# An antibody Fv against a bacterial Fic family protein

The target is a bacterial Fic family protein, possibly a single domain of it: MTFPVSEQVTEQVKKLVKVLDKEMDRQEIQNKLGLSHRENFRSNYLKPALNVGFVEMTIPDKPNSSLQKYRLTILGKQLKGKL

The starting heavy (HC) and light (LC) variable domains, each numbered sequentially, are: VH: QVQLVQSGAEVKKPGSSVKVSCKASGGSVINLVVSWVRQAPGQGLEWMGWILLIIGYTNYAQKFQGRVIITADESSNTAYMELNSLKSEDTAVYYCAKGDFYFQQRRGQYSAGGLDIWGQGTMVTVSS VL: DIVLTQTPLSLPVSLGDQASISCRSSQSLYDSGSPDNLHWYLQKPGQSPKLLIYKVSNRASGVPDRFSGSGSGTDFTLKISRVEAEDLGVYFCSQASLFSPMTFGAGTKLELK

Predicted complex (target, then binder):
């Protein structure tokens, strides 16, 4: 196949979409998911959700900004409504 | 790899409807965007619409708005295209095709990468 | 809707020739920060279309390097450096976006002289 491998919508991504409301920073999301390990959250929840396009950054030009927050995209809101 | 298998050929009378199925198998289908493209005999390719299987989100070409219904059954990884009020001009091979999509974080927009897997086609003939 | 105009509509060649097919869009396809969403397909008689080039210049998996794509904005080109018999058929350009209508050019038939 000829394209970048599509990210899968895992149970972890679905859980993230369920808890994400309005705009939330990383710590708020991590707390709502009950996750203590930052790297586990980032690699198994946040990054996949950003890549599949259900979650977007509020400051995409500065990914590591201390002011960064996350919100559902149009498709993310629709997935949440189905869950 | 992902494969798309379509339902068989159909012969229809004007004014009736046709519903073509497109079953995806052989890989992950969660991010699958299925488009429907038709080709009348001796003619080019005409996009009809698409569906994102996991959520059922659809978008239709304006020409077919009101006549086409694209649906999906996530549990069977199957998309459907129903075309109503058939006319002789609807005689064509109907393809389903898969493309991936990407979200461009900087622009807040989706981008589509092209249709990399196509079903075998379903001939629909509309004649009196 | 974005109209894609392909030229020529018929391109007779001898095997081993270089071939060039043009696709012009009615509106700029410019997508700042990434390649335009302009794609190329080959359809052989009795077969489904096959993706050759995606996002202007990226070859699909299994597509020989004799195929190349270029262009930006409104003007795009598919080139075949040395035509082989398996390359004969109809070439379509397309533009695609997830939330707007996908459109195709009318096609260019690559055929032997």
């Amino acid at each position: 196949m000829t394209f970048p491998v599509s990210e899968q919508v895992t149970e972890q991504v679905k859980k993230l979409v369920k808890v994400l409301d309005k705009e939330m920073d990383r710590q708020e999301i991590q707390n709502k998911l009950g996750l203590s390990h930052r790297e586990n959250f980032r690699s198994n929840y946040l990054k996949p959700a950003l890549n599949v396009g259900f979650v977007e950054m509020t400051i995409p030009d500065k990914p590591n900004s201390s002011l960064q927050k996350y919100r559902l995209t149009i498709l993310g809101k629709q997935l949440k409504g189905k869950l | 790899q992902v494969q798309l298998v379509q339902s068989g050929a159909e012969v229809k009378k004007p004014g009736s409807s046709v519903k073509v199925s497109c079953k995806a198998s052989g890989g992950s289908v969660i991010n699958l965007v299925v488009s429907w493209v038709r080709q009348a005999p001796g003619q080019g390719l005409e996009w009809m619409g698409w569906i994102l299987l996991i959520i059922g989100y659809t978008n239709y070409a304006q020409k077919f708005q009101g006549r086409v219904i694209i649906t999906a059954d996530e549990s069977s990884n199957t998309a459907y295209m129903e075309l109503n009020s058939l006319k002789s001009e609807d005689t064509a091979v109907y393809y389903c095709a898969k493309g991936d999509f990407y979200f461009q974080q900087r622009r807040g927009q989706y981008s589509a990468g092209g249709l990399d897997i196509w079903g075998q086609g379903t001939m629909v003939t509309v004649s009196s | 809707d974005i109209v894609l105009t392909q030229t020529p509509l018929s391109l007779p060649v001898s095997l081993g020739d270089q071939a060039s097919i043009s696709c012009r869009s009615s509106q700029s396809l410019y997508d700042s920060g990434s390649p335009d969403n302009l794609h190329w397909y080959l359809q052989k008689p009795g077969q489904s279309p096959k993706l050759l080039i995606y996002k202007v210049s990226n070859r699909a998996s299994g597509v020989p390097d004799r195929f190349s794509g270029s262009g930006s904005g409104t003007d795009f080109t598919l080139k075949i450096s040395r035509v082989e018999a398996e390359d004969l058929g109809v070439y379509f350009c397309s533009q695609a976006s997830l939330f707007s209508p996908m459109t195709f050019g009318a096609g260019t038939k690559l055929e032997l002289k």

All structures here are predicted, and every outcome is computed from their interfaces rather than measured.

## 1. HC Y110L + LC A60P

Mutating CDR-H3 and CDR-L2 together puts this design far behind the start in the prediction. HC Y110 hydrogen-bonds to target T73 and the G53 backbone while resting against L75, whereas LC A60 has no consistent contact. The variant cannot be placed reliably on the target. Leucine's lack of a hydroxyl is a plausible cause, though the proline may also contribute.

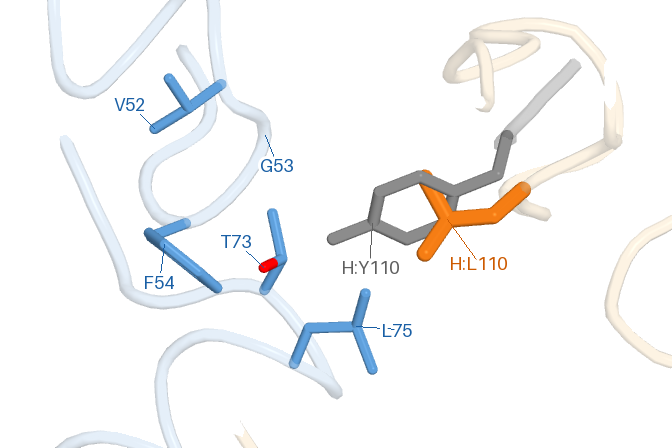
HC Y110L is overlaid on the earlier pose near target G53, T73 and L75, with the old side chain gray, the new one orange and target residues blue. The close-ups each come from a single predicted structure, whose polar contacts are dashed; the text goes by what most predictions agree on, which may be fewer bonds.

## 2. HC L52F

With this CDR-H2 mutation, the design comes out about level. The leucine lies against target L75, while the phenylalanine meets V5. Hydrophobic contacts elsewhere also rearrange: HC I55 gains target F54, but LC F99 leaves L75. Gains and losses appear to cancel, and the start remains the working design.

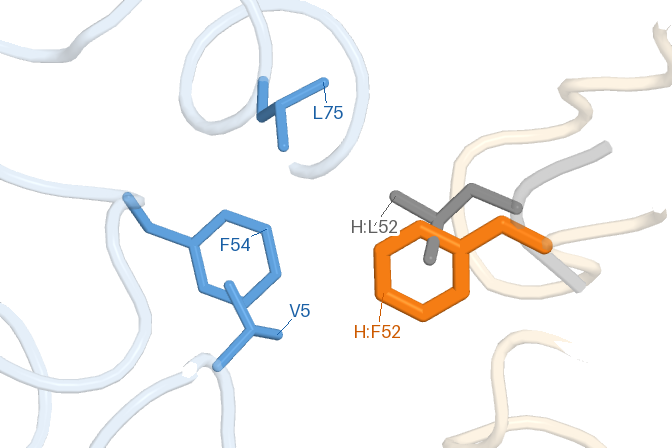
HC L52F is shown with target V5, F54 and L75.

## 3. HC F103Y + HC G108R

This CDR-H3 pair comes out ahead in the prediction and is carried forward. HC Y103 keeps the phenylalanine's contacts with target G53, E56 and T73 and adds a hydrogen bond to E56. In the shifted pose, its backbone also bonds to that of target N51.

Where glycine only grazed target E56, HC R108 forms a salt bridge, lies against P60 and hydrogen-bonds to the M57 and T58 backbone. These gains probably outweigh the nearby positive charge of target R71, although the credit cannot be divided between the mutations.

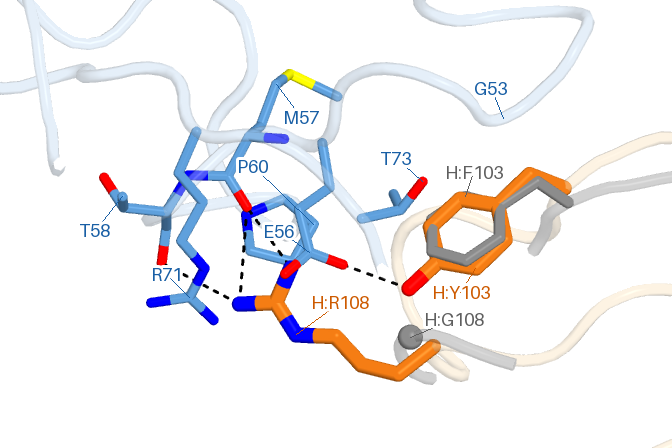
HC F103Y and G108R are shown with target G53, E56, M57, T58, P60, R71 and T73.

## 4. HC Q105S + HC D116N

These CDR-H3 mutations leave the design far behind the working design. HC Q105 hydrogen-bonds to the backbone of target L50, V55 and M57, but serine merely brushes P60. The pose moves, and HC Y103 loses its bond to target N51. Since HC position 116 has no lasting contact in either form, serine's short reach is the likelier cause.

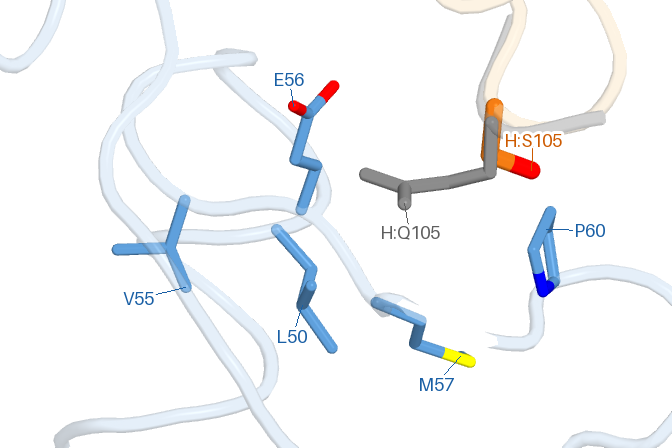
HC Q105S is shown with target L50, V55, E56, M57 and P60.

## 5. HC Y103E

On its own, this mutation sends the design far behind, with no dependable placement on the target. It removes the ring that covers target G53, E56 and T73. It would also put a carboxylate beside E56, so lost packing and charge repulsion may both matter.

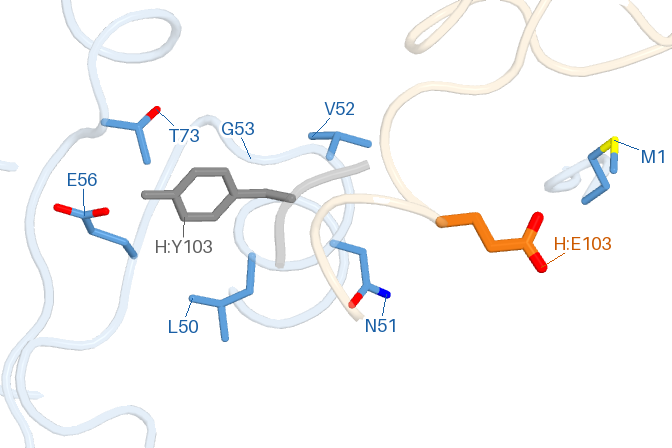
HC Y103E is overlaid on the earlier pose near target N51, G53, E56 and T73.

## 6. HC I54D + HC Y103N

The prediction places this pair far behind as well. HC I54, in CDR-H2, lies against target K14 and F54, and aspartate would bring a charge to that largely nonpolar contact. Asparagine can hydrogen-bond but lacks tyrosine's broad face. The model settles on no clear arrangement, and either mutation could be responsible.

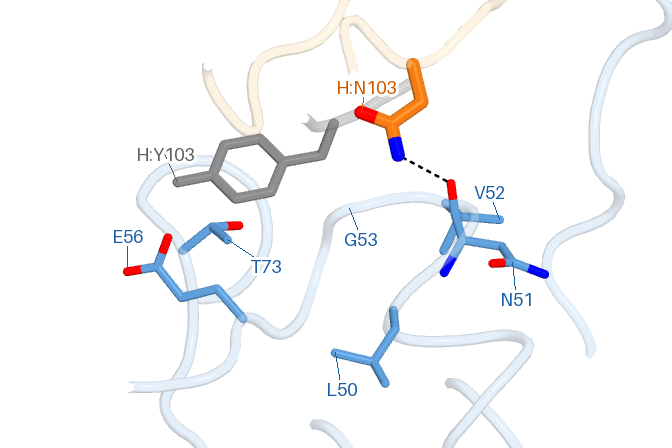
HC Y103N is shown with target N51, G53, E56 and T73.

## 7. HC Q105K

Lysine at this position comes out far behind. It touches target L50 and hydrogen-bonds to N51, but glutamine's bonds to the target backbone disappear. As the pose shifts, HC R106 also leaves target P60. Glutamine's amide both donates and accepts hydrogen bonds at the end of a fairly long arm, a combination that neither lysine nor serine offers and that this site seems to need.

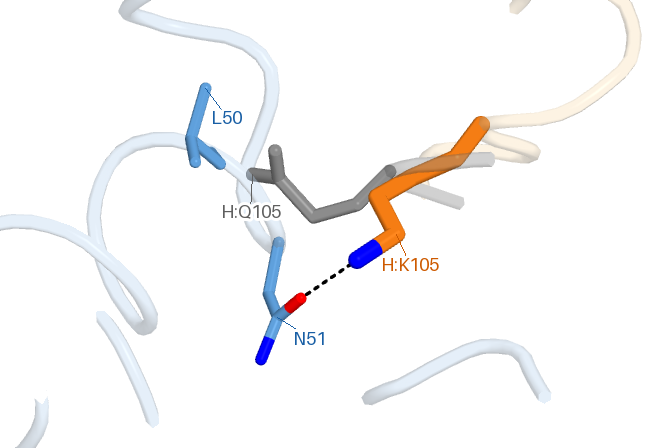
HC Q105K is shown near target L50 and N51, with the old binder overlaid on the new pose.

## 8. HC I55W + LC F99L

Changing CDR-H2 and CDR-L3 together leaves the design behind. HC I55 touches target L79 and bonds through its backbone to K82; tryptophan, in a shifted pose, spreads across L75, Q78, L79 and K82. Meanwhile LC L99 loses the phenylalanine's contact with target L75. The broader HC contact brings no net gain, but the cost could lie with either mutation.

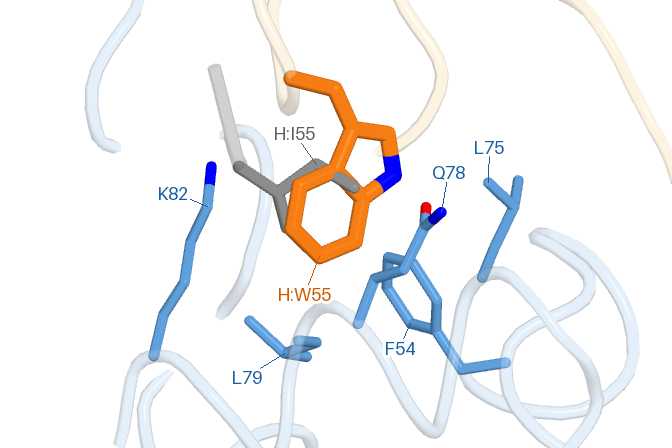
HC I55W is shown with target F54, L75, Q78, L79 and K82.

## 9. HC R108I

This design falls far behind in the prediction. Isoleucine can supply neither arginine's salt bridge to target E56 nor its hydrogen bonds to the M57 and T58 backbone, and the complex becomes uncertain. Glycine is tolerated here in the starting design, so a branched hydrophobic side chain may also fit this polar site poorly.

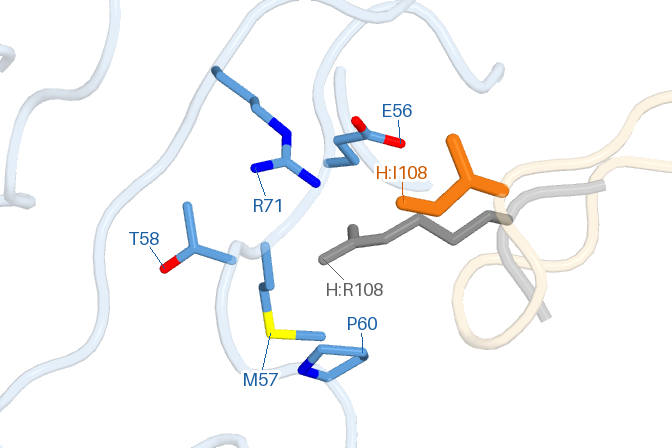
HC R108I is shown with target E56, M57, T58, P60 and R71.

## 10. HC Y102M + HC Y110A

Replacing both of these CDR-H3 tyrosines puts the design far behind, without a trustworthy pose. HC Y102 makes only glancing contact with target N51, whereas HC Y110 engages G53, T73 and L75. Alanine lacks both ring and hydroxyl, making it the stronger suspect, though the pair does not isolate it.

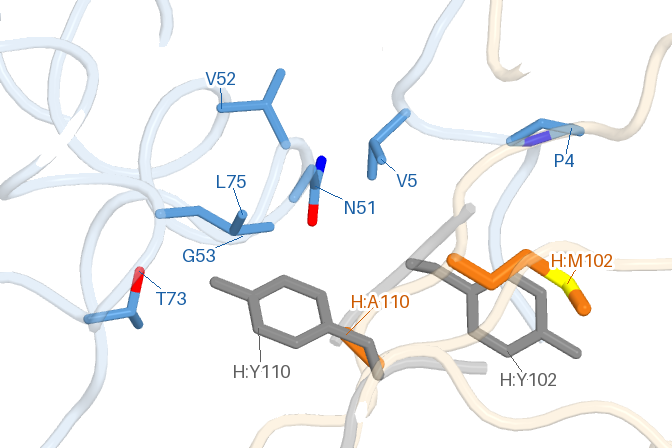
HC Y110A and Y102M are shown with target N51, G53, T73 and L75.

## 11. HC I55V + HC D100R

The prediction is essentially unchanged, and neither mutation is kept. The smaller HC V55 retains target L79 and reaches Q78, while the backbone bond to K82 passes to HC I54. In CDR-H3, HC R100 touches target Q8, where aspartate had no stable partner. The shifted pose also costs HC I54 its contact with target F54, suggesting an even trade.

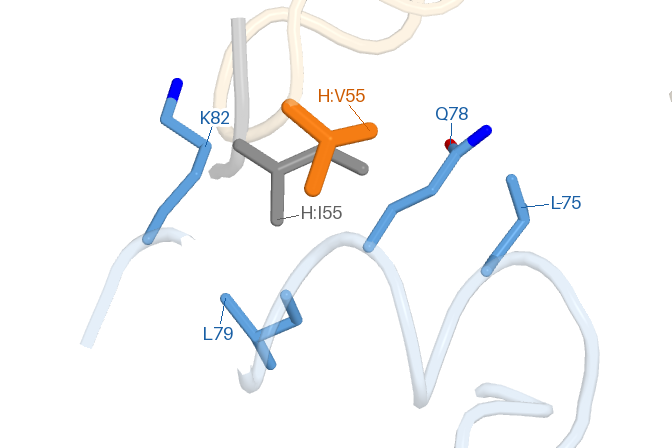
HC I55V is shown with target L75, Q78, L79 and K82.

## 12. HC Y103R + HC R108S

This combination comes out far behind, and its position on the target is unresolved. Both original residues engage target E56. Arginine at HC 103 could in principle pair with that acid, but it gives up the aromatic ring, while serine at HC 108 cannot form a salt bridge. Simply having a positive charge nearby appears insufficient.

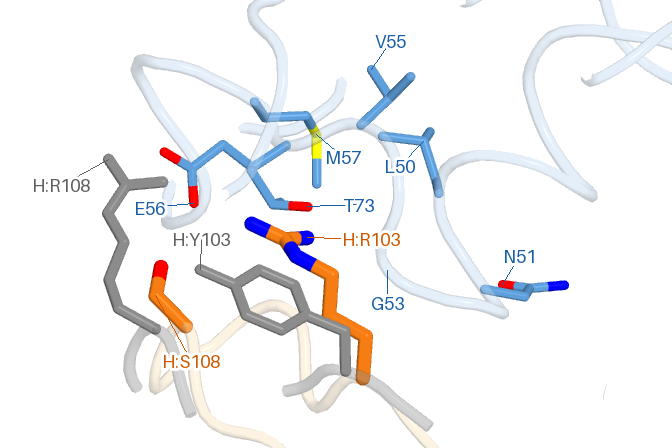
HC Y103R and R108S are overlaid on the earlier pose near target G53, E56, M57 and T73.

## 13. HC Y57T

This CDR-H2 mutation moves the design ahead in the prediction and joins the working design. Tyrosine leans against target Q78, whereas threonine hydrogen-bonds to it. HC I55 now reaches Q78 too, and HC I30 gains target T10, although HC I54 loses F54. A small polar side chain may suit the glutamine better and leave its neighbors room to settle.

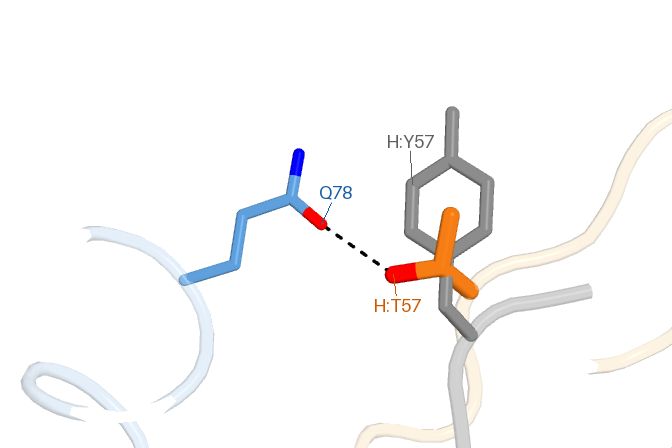
HC Y57T is shown with target Q78.

## 14. HC I30L

With leucine at this CDR-H1 position, the design comes out ahead and becomes the working design. Leucine keeps isoleucine's contacts with target T10, V13 and F54 and exchanges V5 for V52. Nearby, HC S28 gains a hydrogen bond to target T10. The two side chains are isomers, so the benefit probably comes from shape, with the branch sitting farther from the backbone.

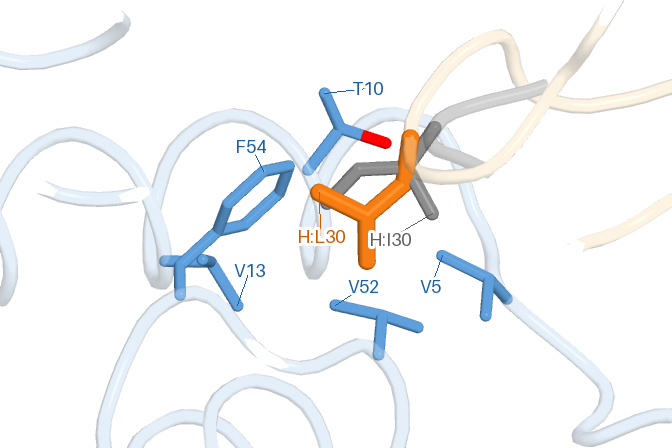
HC I30L is shown with target V5, T10, V13, V52 and F54.

## 15. HC Y110Q

Glutamine leaves the design far behind the working design. It still touches target L75 and bonds to the V52 backbone, but loses tyrosine's hydrogen bonds to G53 and T73. Farther away, HC L30 loses target T10 and V13. Together with the leucine and alanine variants, this suggests that the site needs both a rigid ring and a well-placed hydroxyl.

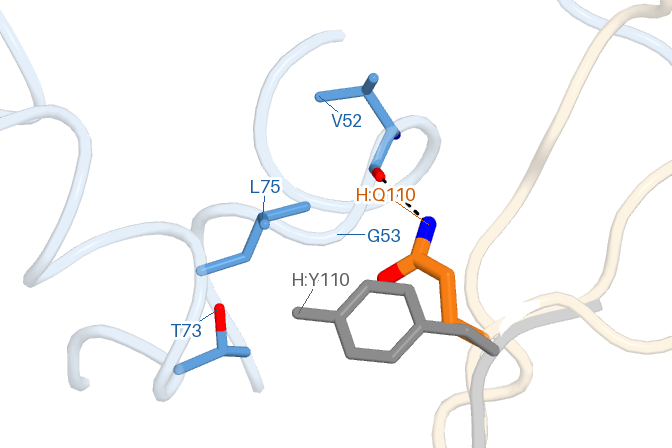
HC Y110Q is shown with target V52, G53, T73 and L75.

## What the predictions favor

Design 14 is the best overall, carrying HC I30L + Y57T + F103Y + G108R. It comes out far ahead of the start, with a confidently predicted interface.

Its sequences are: VH: QVQLVQSGAEVKKPGSSVKVSCKASGGSVLNLVVSWVRQAPGQGLEWMGWILLIIGTTNYAQKFQGRVIITADESSNTAYMELNSLKSEDTAVYYCAKGDFYYQQRRRQYSAGGLDIWGQGTMVTVSS VL: DIVLTQTPLSLPVSLGDQASISCRSSQSLYDSGSPDNLHWYLQKPGQSPKLLIYKVSNRASGVPDRFSGSGSGTDFTLKISRVEAEDLGVYFCSQASLFSPMTFGAGTKLELK

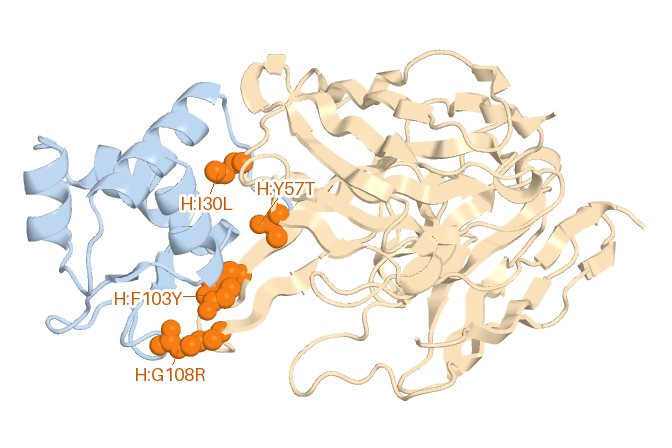
The final complex shows the target in pale blue, the binder in pale orange and the mutated side chains as orange spheres.

The predictions favor a CDR-H3 that makes precise polar contacts with the target from L50 to M57. HC Q105 bonds to exposed backbone, while HC Y103 and R108 engage target E56. HC Y110 connects target G53 and T73 beside L75. HC R106 also pairs with target D61, and framework HC E74 with target K14 and K82, though neither was varied.

Around this core, the target appears to suit moderately sized hydrophobic side chains: leucine at HC 30 against V13, V52 and F54, and isoleucines at HC 54 and 55 against F54 and L79. Target L75 is covered by HC L52, HC F101 and LC F99, while target Q78 favors the small, polar HC T57.

The changes to avoid are removing the ring at HC 103, replacing HC Q105 or Y110, and giving up the arginine at HC 108. Larger hydrophobic residues in CDR-H2 bring no predicted gain in the designs tried.